The target was an actinomycete protein of the polyketide cyclase/dehydrase/lipid transport family, possibly a single domain of it, and the binder was a nanobody (VHH).

Target sequence: MSTPLFEVSAPISAPAAEVAPRVLRVAPGPVGPDNVGIIAAGEARAGRVVSGGPDRFDIHAGGQHLLYVDVDRDTNTIGIQGHWWYRGTYTVVPEATGSRLVHRVYNVAERLRWGVPLANRMFIGYRAHLQESVDALAKALYS

Starting nanobody: EVQLVESGGGLVQAGGSLRLSCVASGIDLGIGELAWYRQPPGNERDWVATIFHKNAIYADSVKGRFTVSRDNAKNTLYLQMNSLEPEDTATYYCWDEFFQIWGQGTLVTVSS

This is the structural model for those sequences.
Amino acid sequence: MSTPLFEVSAPISAPAAEVAPRVLRVAPGPVGPDNVGIIAAGEARAGRVVSGGPDRFDIHAGGQHLLYVDVDRDTNTIGIQGHWWYRGTYTVVPEATGSRLVHRVYNVAERLRWGVPLANRMFIGYRAHLQESVDALAKALYS
Amino acid sequence: EVQLVESGGGLVQAGGSLRLSCVASGIDLGIGELAWYRQPPGNERDWVATIFHKNAIYADSVKGRFTVSRDNAKNTLYLQMNSLEPEDTATYYCWDEFFQIWGQGTLVTVSS
């Protein structure tokens, strides 16, 4: 696993043993709050379906493959991967007074496509965006 | 079903402007990189512009004349094309890099 491009985190006031099962909940069937909820909370759309398992899954909509999903229960980590460079992970880490949701973004590109470079200027402001997103997700998981 | 549908193409005189739209259904455009490509008649598909988050990069041939933007609430990617030249004549495609999905294309013809 390479060094992440970005790492952000937010605290959760519930213990990791309570939080991790919700974050890592992936099973064949429709995407929703109780199935890959980490990606469904904001913009869930009808027709997204999970297949595969027990630790590696695919998400389709209308026959179109959209995402790879992987779960590592030993590290309380769920990974979401697109078709080119993007891989995002979410890890639930225990803390003395609750837990922490850690989000990491990796560049997993094997090759450059169509000559579009992954340039530093394309990431200006992106870390702040990721922090806002993980803050919102942590709150949505435990209101 | 998952689709990207471009619109806004047409015939325009040199020096004119057009705004292309790419509306997504079945996916959320806000996740990853979005791009515009164009294919001139009888030629290969060329990169035009890419947007990721709030930042955009452009091919040298369109820099200063074209602006890419997106509206996440409308699930739509835009390409504002100003100061159009006959060399901009092409079928324009939107591309979602995260999902690896092409649109069907919209034809732009720039007459002299």

The site considered here combined strand residues such as Q64, L66, L67 and Y86, loop segments G82–W85 and R113–A119, and helical residues including R121, M122, F123, Y126 and H129. It was rich in aromatic and aliphatic side chains, interspersed with polar groups. Residues are numbered sequentially along each chain, not by an antibody scheme. All structures and outcomes were predicted computationally, and none was verified by experiment.

## Mutant 1: I57F and F98I

The starting nanobody, which served as the first lead, had no reliably predicted position on the target, so none of its residues had assignable contacts. I57F placed an aromatic ring in its CDR2 loop, while F98I removed one from CDR3. The mutant ranked lower than the start. Its position was also uncertain, leaving no structural explanation.

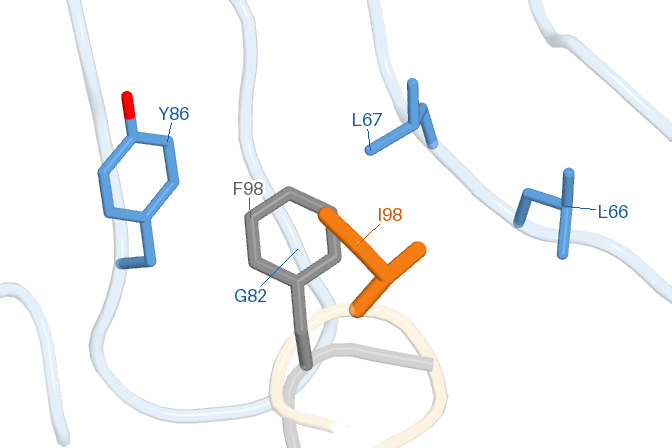
Binder change F98I, with the old side chain in gray, the new one in orange and target residues L66, L67, G82 and Y86 in blue. The close-ups each come from a single predicted structure, whose polar contacts are dashed; the text follows the consensus of the predictions, so the two can differ.

## Mutant 2: H53Q

In CDR2, H53Q exchanged an imidazole ring with no established partner for a flexible amide. This change was expected to reduce affinity relative to the start. No dependable binding mode emerged to show why.

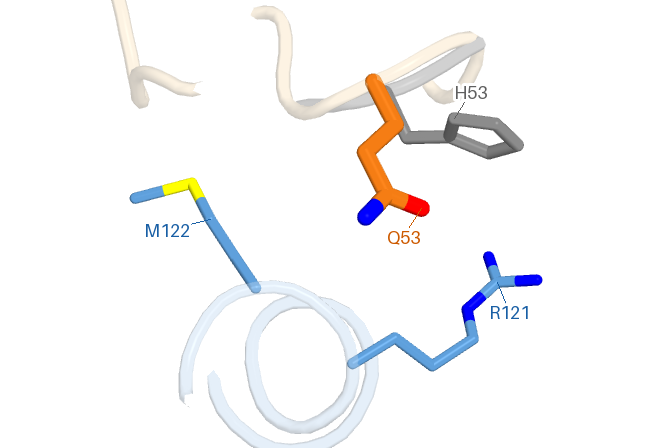
H53Q near target R121 and M122, with the old binder superimposed on the new pose.

## Mutant 3: I57Y

Binder I57 was changed alone to tyrosine, a larger, aromatic residue with a hydroxyl group. The result ranked below the start and again lacked a trustworthy placement. Together with mutant 1, it tentatively suggested that a ring at position 57 was unhelpful.

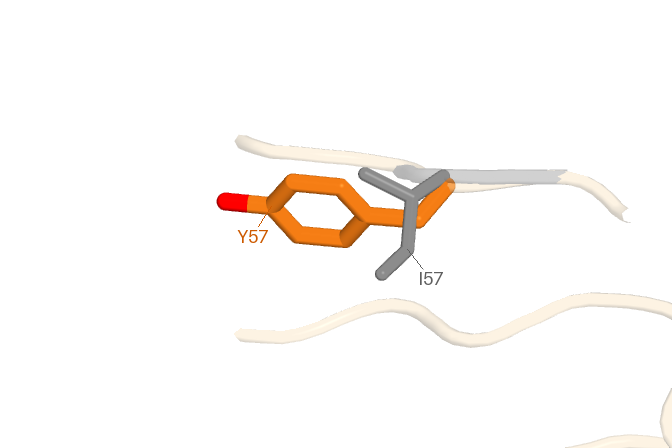
I57Y, with the old binder superimposed on the new pose and no target residue near enough to be drawn.

## Mutant 4: G26N and I27H

In CDR1, a flexible glycine and an aliphatic isoleucine, neither with known contacts, both became polar residues. The pair ranked lower than the start. The complex remained too uncertain for either change to be interpreted.

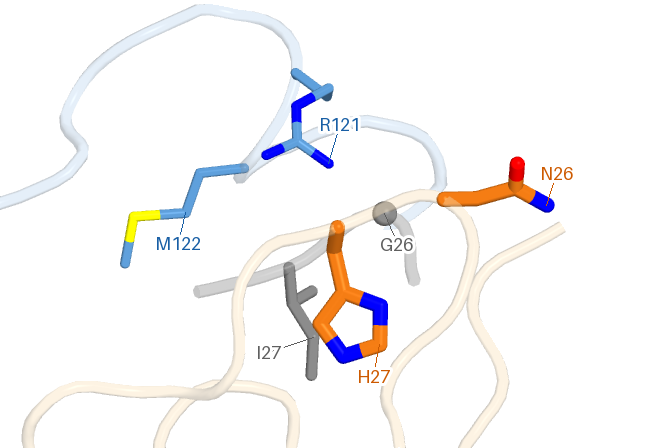
G26N and I27H near target R121 and M122, with the old binder overlaid on the new pose.

## Mutant 5: N55F and Q100T

Two binder amides with no assigned partners were replaced, N55 in CDR2 by a hydrophobic ring and Q100 in CDR3 by the smaller, branched threonine. Reduced affinity was expected relative to the start, and there was still no credible interface to examine.

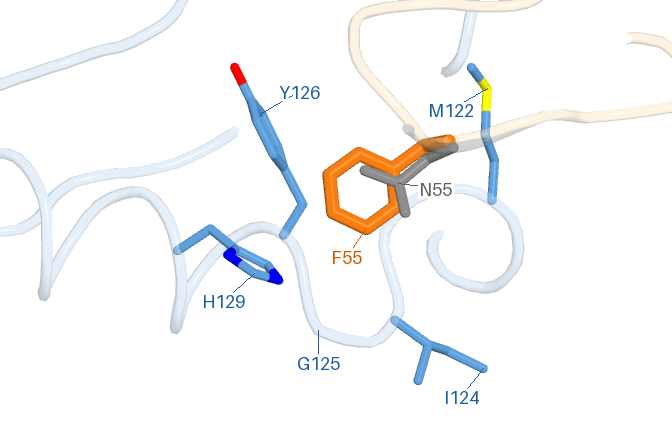
N55F with target M122, I124, G125, Y126 and H129, the old binder overlaid on the new pose.

## Mutant 6: I57M and E97Y

Again in the starting nanobody, I57M introduced an unbranched hydrophobic chain into CDR2, and E97Y traded a negative charge in CDR3 for an aromatic ring. This mutant ranked lower. With its orientation unresolved, the cause was unknown, and the start remained the current lead.

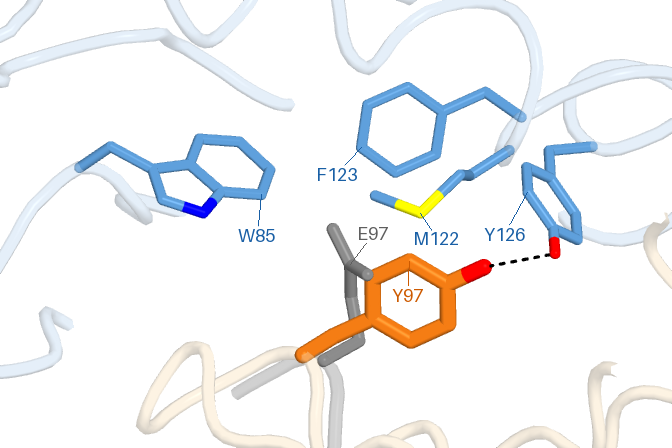
E97Y with target W85, M122, F123 and Y126, the old binder superimposed on the new pose.

## Mutant 7: I57L and Q100N

I57L moved the branch point of a CDR2 side chain without altering its size, and Q100N shortened a CDR3 amide by one methylene group. Neither original residue had defined contacts. The mutant ranked far higher than the start and became the current lead, so both changes were carried forward.

The nanobody now adopted a well-defined position. Its L57 lay against target R121 and M122, and its N100 against target H83. Leucine plausibly suited the nonpolar surface of the methionine and the arginine stem, while the shorter amide may have fitted more easily beside the histidine. Neither change was tested alone, so neither could be given the credit.

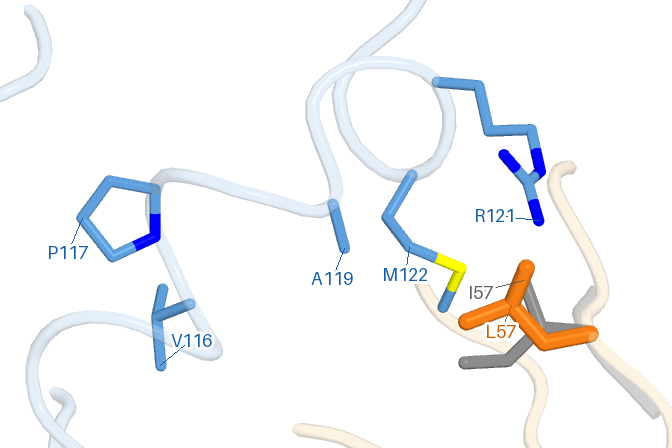
I57L with target V116, P117, A119, R121 and M122.

## Mutant 8: F52D

In the current lead, F52 of CDR2 nestled among target W85, M122, F123 and Y126. Its replacement with aspartate was expected to reduce affinity greatly, and the binding mode became uncertain. A short carboxylate probably could neither cover this hydrophobic cluster nor shed its water there without a substantial penalty.

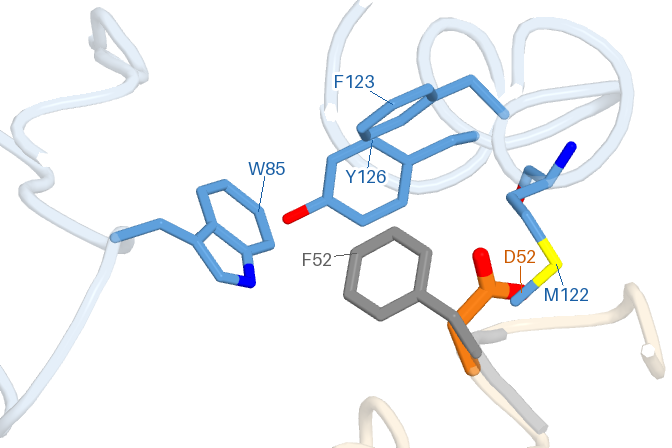
F52D with target W85, M122, F123 and Y126, the mutant superimposed on the earlier design's pose.

## Mutant 9: N55Q and F98N

N55Q lengthened a CDR2 amide that contacted target R121 and M122 and hydrogen-bonded to the backbone of R121, M122 and I124. F98N removed a CDR3 ring from beside target L67, Q81, G82 and Y86. The main chain of F98 also hydrogen-bonded to target H83, including its backbone.

The mutant ranked far below the current lead and could not be placed reliably. The longer amide may have misaligned the hydrogen bonds at position 55, and asparagine offered little nonpolar surface at 98, but these effects were not separated.

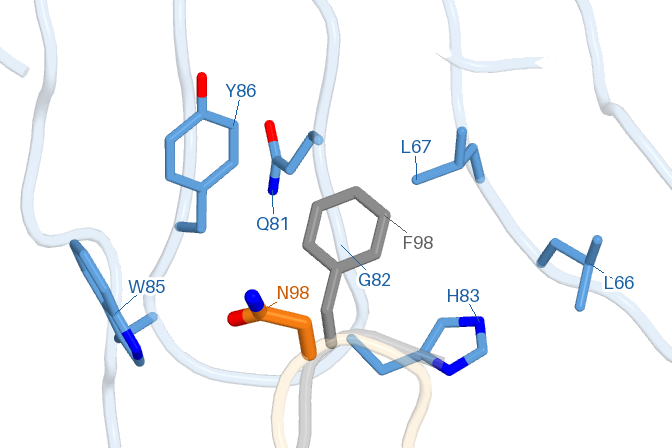
F98N with target L66, L67, Q81, G82, H83, W85 and Y86.

## Mutant 10: T50F and F98R

T50F enlarged a CDR2 residue that only grazed target M122, while F98R put a positive charge where the binder's ring had met target L67, Q81, G82 and Y86. A large reduction in affinity was expected relative to the current lead, and no clear interface remained. Crowding at position 50, burial of charge at 98, or both could have been responsible.

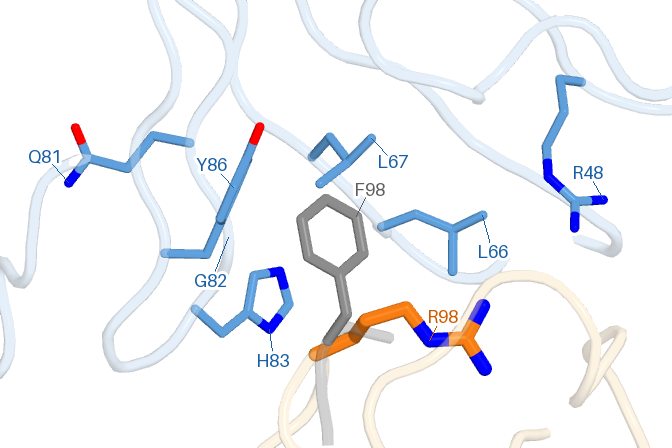
F98R with target R48, L66, L67, Q81, G82, H83 and Y86.

## Mutant 11: H53Q

H53Q was now made in the presence of L57 and N100. Here, binder H53 rested against target Y126 and H129 and hydrogen-bonded to the backbone of target G125. The mutant ranked higher and became the current lead, carrying H53Q, I57L and Q100N.

Q53 kept the contacts with Y126 and H129 but lacked the hydrogen bond, so the contacts did not explain the gain. Because the same change had ranked lower in mutant 2, its value appeared to depend on the rest of the sequence, perhaps requiring an already settled interface.

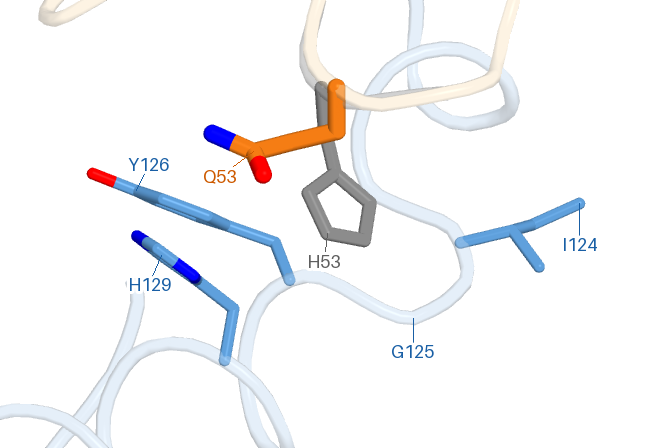
H53Q with target I124, G125, Y126 and H129.

## Mutant 12: I31M and N100R

I31M altered a CDR1 residue that touched target E43, and N100R replaced the compact amide beside target H83 with a long, charged chain. Together they were expected to reduce affinity sharply relative to the current lead. The nanobody lost its defined orientation. Arginine may have been too large for the space near H83, although a contribution from M31 could not be excluded.

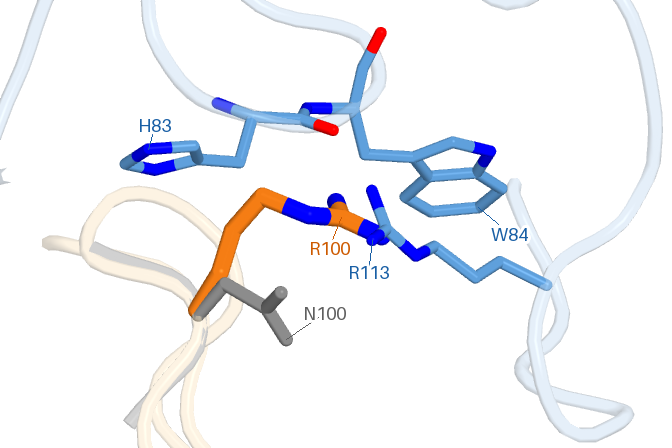
N100R with target H83, W84 and R113, the mutant overlaid on the earlier design's pose.

## Mutant 13: I51F and F99I

I51F added bulk to a CDR2 residue in marginal contact with target M122. F99I removed the ring from a CDR3 residue that leaned on target L66 and hydrogen-bonded through its main chain to target H83. This combination ranked much lower than the current lead, and its contacts could no longer be assigned. Possible causes were distortion of CDR2 and poorer coverage of L66.

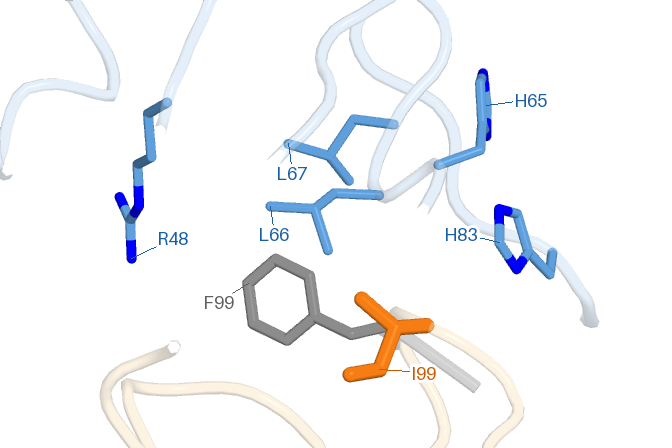
F99I with target R48, H65, L66, L67 and H83.

## Mutant 14: I101N

I101 in CDR3, which contacted target Q64, was changed to asparagine. The mutant ranked far lower than the current lead and had no dependable placement. Although Q64 is polar, a polar partner evidently did not help. Isoleucine may have covered the glutamine's methylene groups or supported the shape of CDR3.

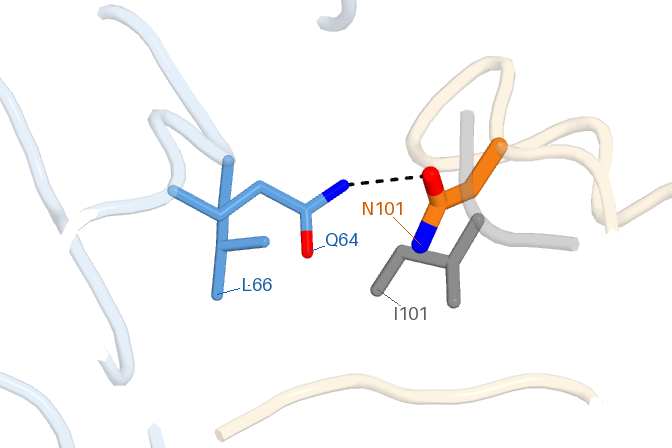
I101N with target Q64 and L66.

## Mutant 15: F99L

Binder F99, the ring against target L66, was changed alone to leucine, which is hydrophobic but not aromatic. The change was expected to reduce affinity substantially, and the predicted complex became unreliable. Hydrophobicity therefore seemed insufficient here. A need for the size or flatness of phenylalanine would account for this result and agree with mutant 13.

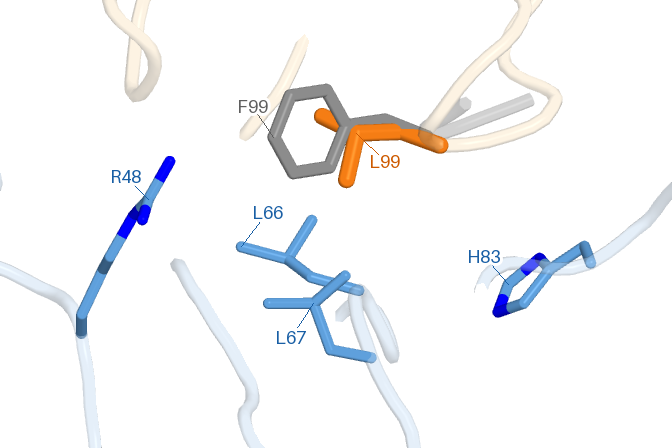
F99L with target R48, L66, L67 and H83.

## Mutant 16: I31M and F98W

I31M, next to target E43, was paired with F98W, which enlarged the ring lying among target L67, Q81, G82 and Y86. The mutant ranked far below the current lead, although its interface could still be examined.

M31 still touched E43, and W98 still met L67 and Y86. However, position 98 lost its contacts with Q81 and G82 and its hydrogen bonds to target H83, and binder E97 lost its bond to the backbone of target W85. The larger indole probably displaced the CDR3 main chain, though neither change was tested in isolation.

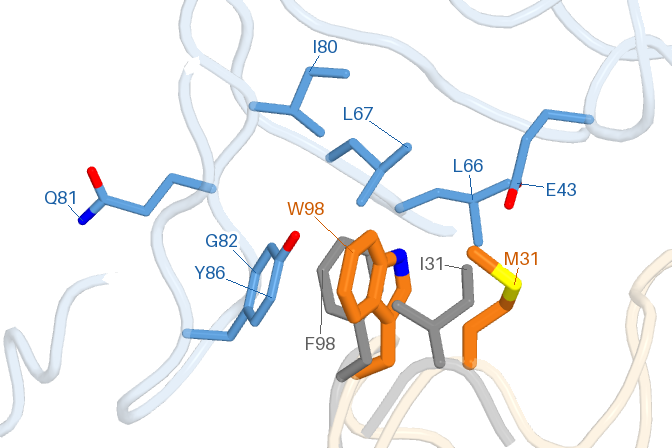
F98W and I31M with target E43, L66, L67, I80, Q81, G82 and Y86.

## Mutant 17: F52L

F52L put a smaller hydrophobic residue where the CDR2 ring had engaged target W85, M122, F123 and Y126. Much weaker affinity was expected than for the current lead. L52 made only a glancing contact with M122, the nanobody shifted, and its framework residue V2 lost contact with target Q64. Taken with F52D, this suggested that the cluster required a broad ring to span it.

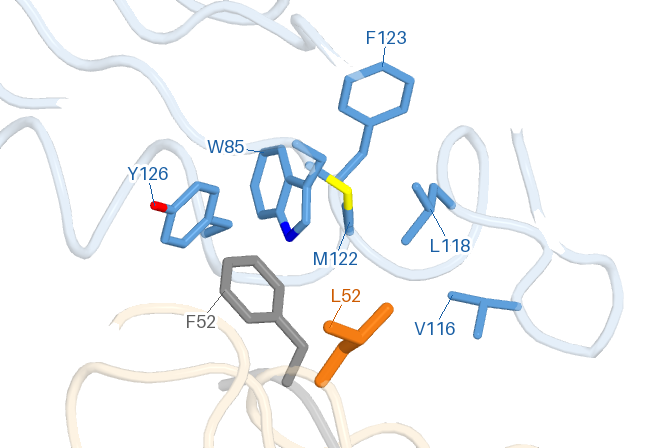
F52L with target W85, V116, L118, M122, F123 and Y126.

## The final design and the target's preferences

Mutant 11, carrying H53Q, I57L and Q100N, was the best design overall. It ranked far higher than the start, and its interface was predicted with confidence.

Final nanobody: EVQLVESGGGLVQAGGSLRLSCVASGIDLGIGELAWYRQPPGNERDWVATIFQKNALYADSVKGRFTVSRDNAKNTLYLQMNSLEPEDTATYYCWDEFFNIWGQGTLVTVSS

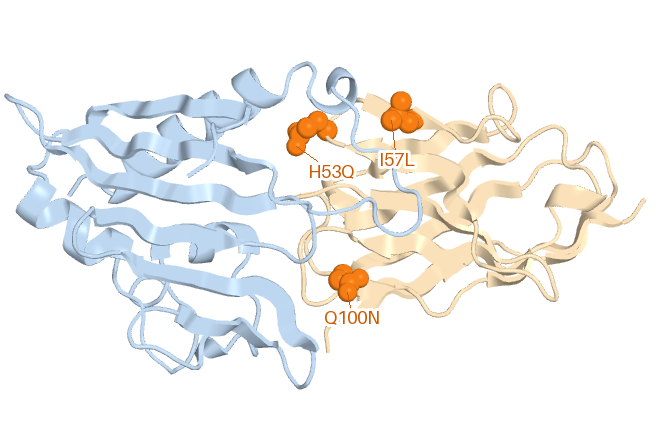
The whole final complex, with the target in pale blue, the binder in pale orange and the side chains that differ from the start as orange spheres.

Several modelled contacts came from binder residues that were never varied. D28 formed a salt bridge with target R45, while Y37, W47, W95 and W102 together covered the target loop residues W114, V116 and P117.

In CDR2, the predictions favored phenylalanine at 52 against the target's W85, M122, F123 and Y126 cluster, and glutamine at 53 once L57 and N100 were present. In CDR3, they favored phenylalanine at 99 against target L66 and isoleucine at 101 against target Q64. Evidence from paired changes was less direct, but supported leucine at 57 near target M122, asparagine at 55 to bond with the target backbone, and a compact asparagine at 100 beside target H83. It also supported phenylalanine at 98, which reached target L67 and Y86 while leaving the CDR3 hydrogen bonds to H83 and W85 intact.

The predictions disfavored leucine in place of the ring at 52 or 99, aspartate at 52 and asparagine at 101. With less certainty, they also disfavored added rings at 50, 51 or 57, arginine at 100, and a polar, charged or larger residue at 98. Overall, they favored closely fitted hydrophobic side chains alongside backbone hydrogen bonds, with size and shape mattering even among chemically similar residues.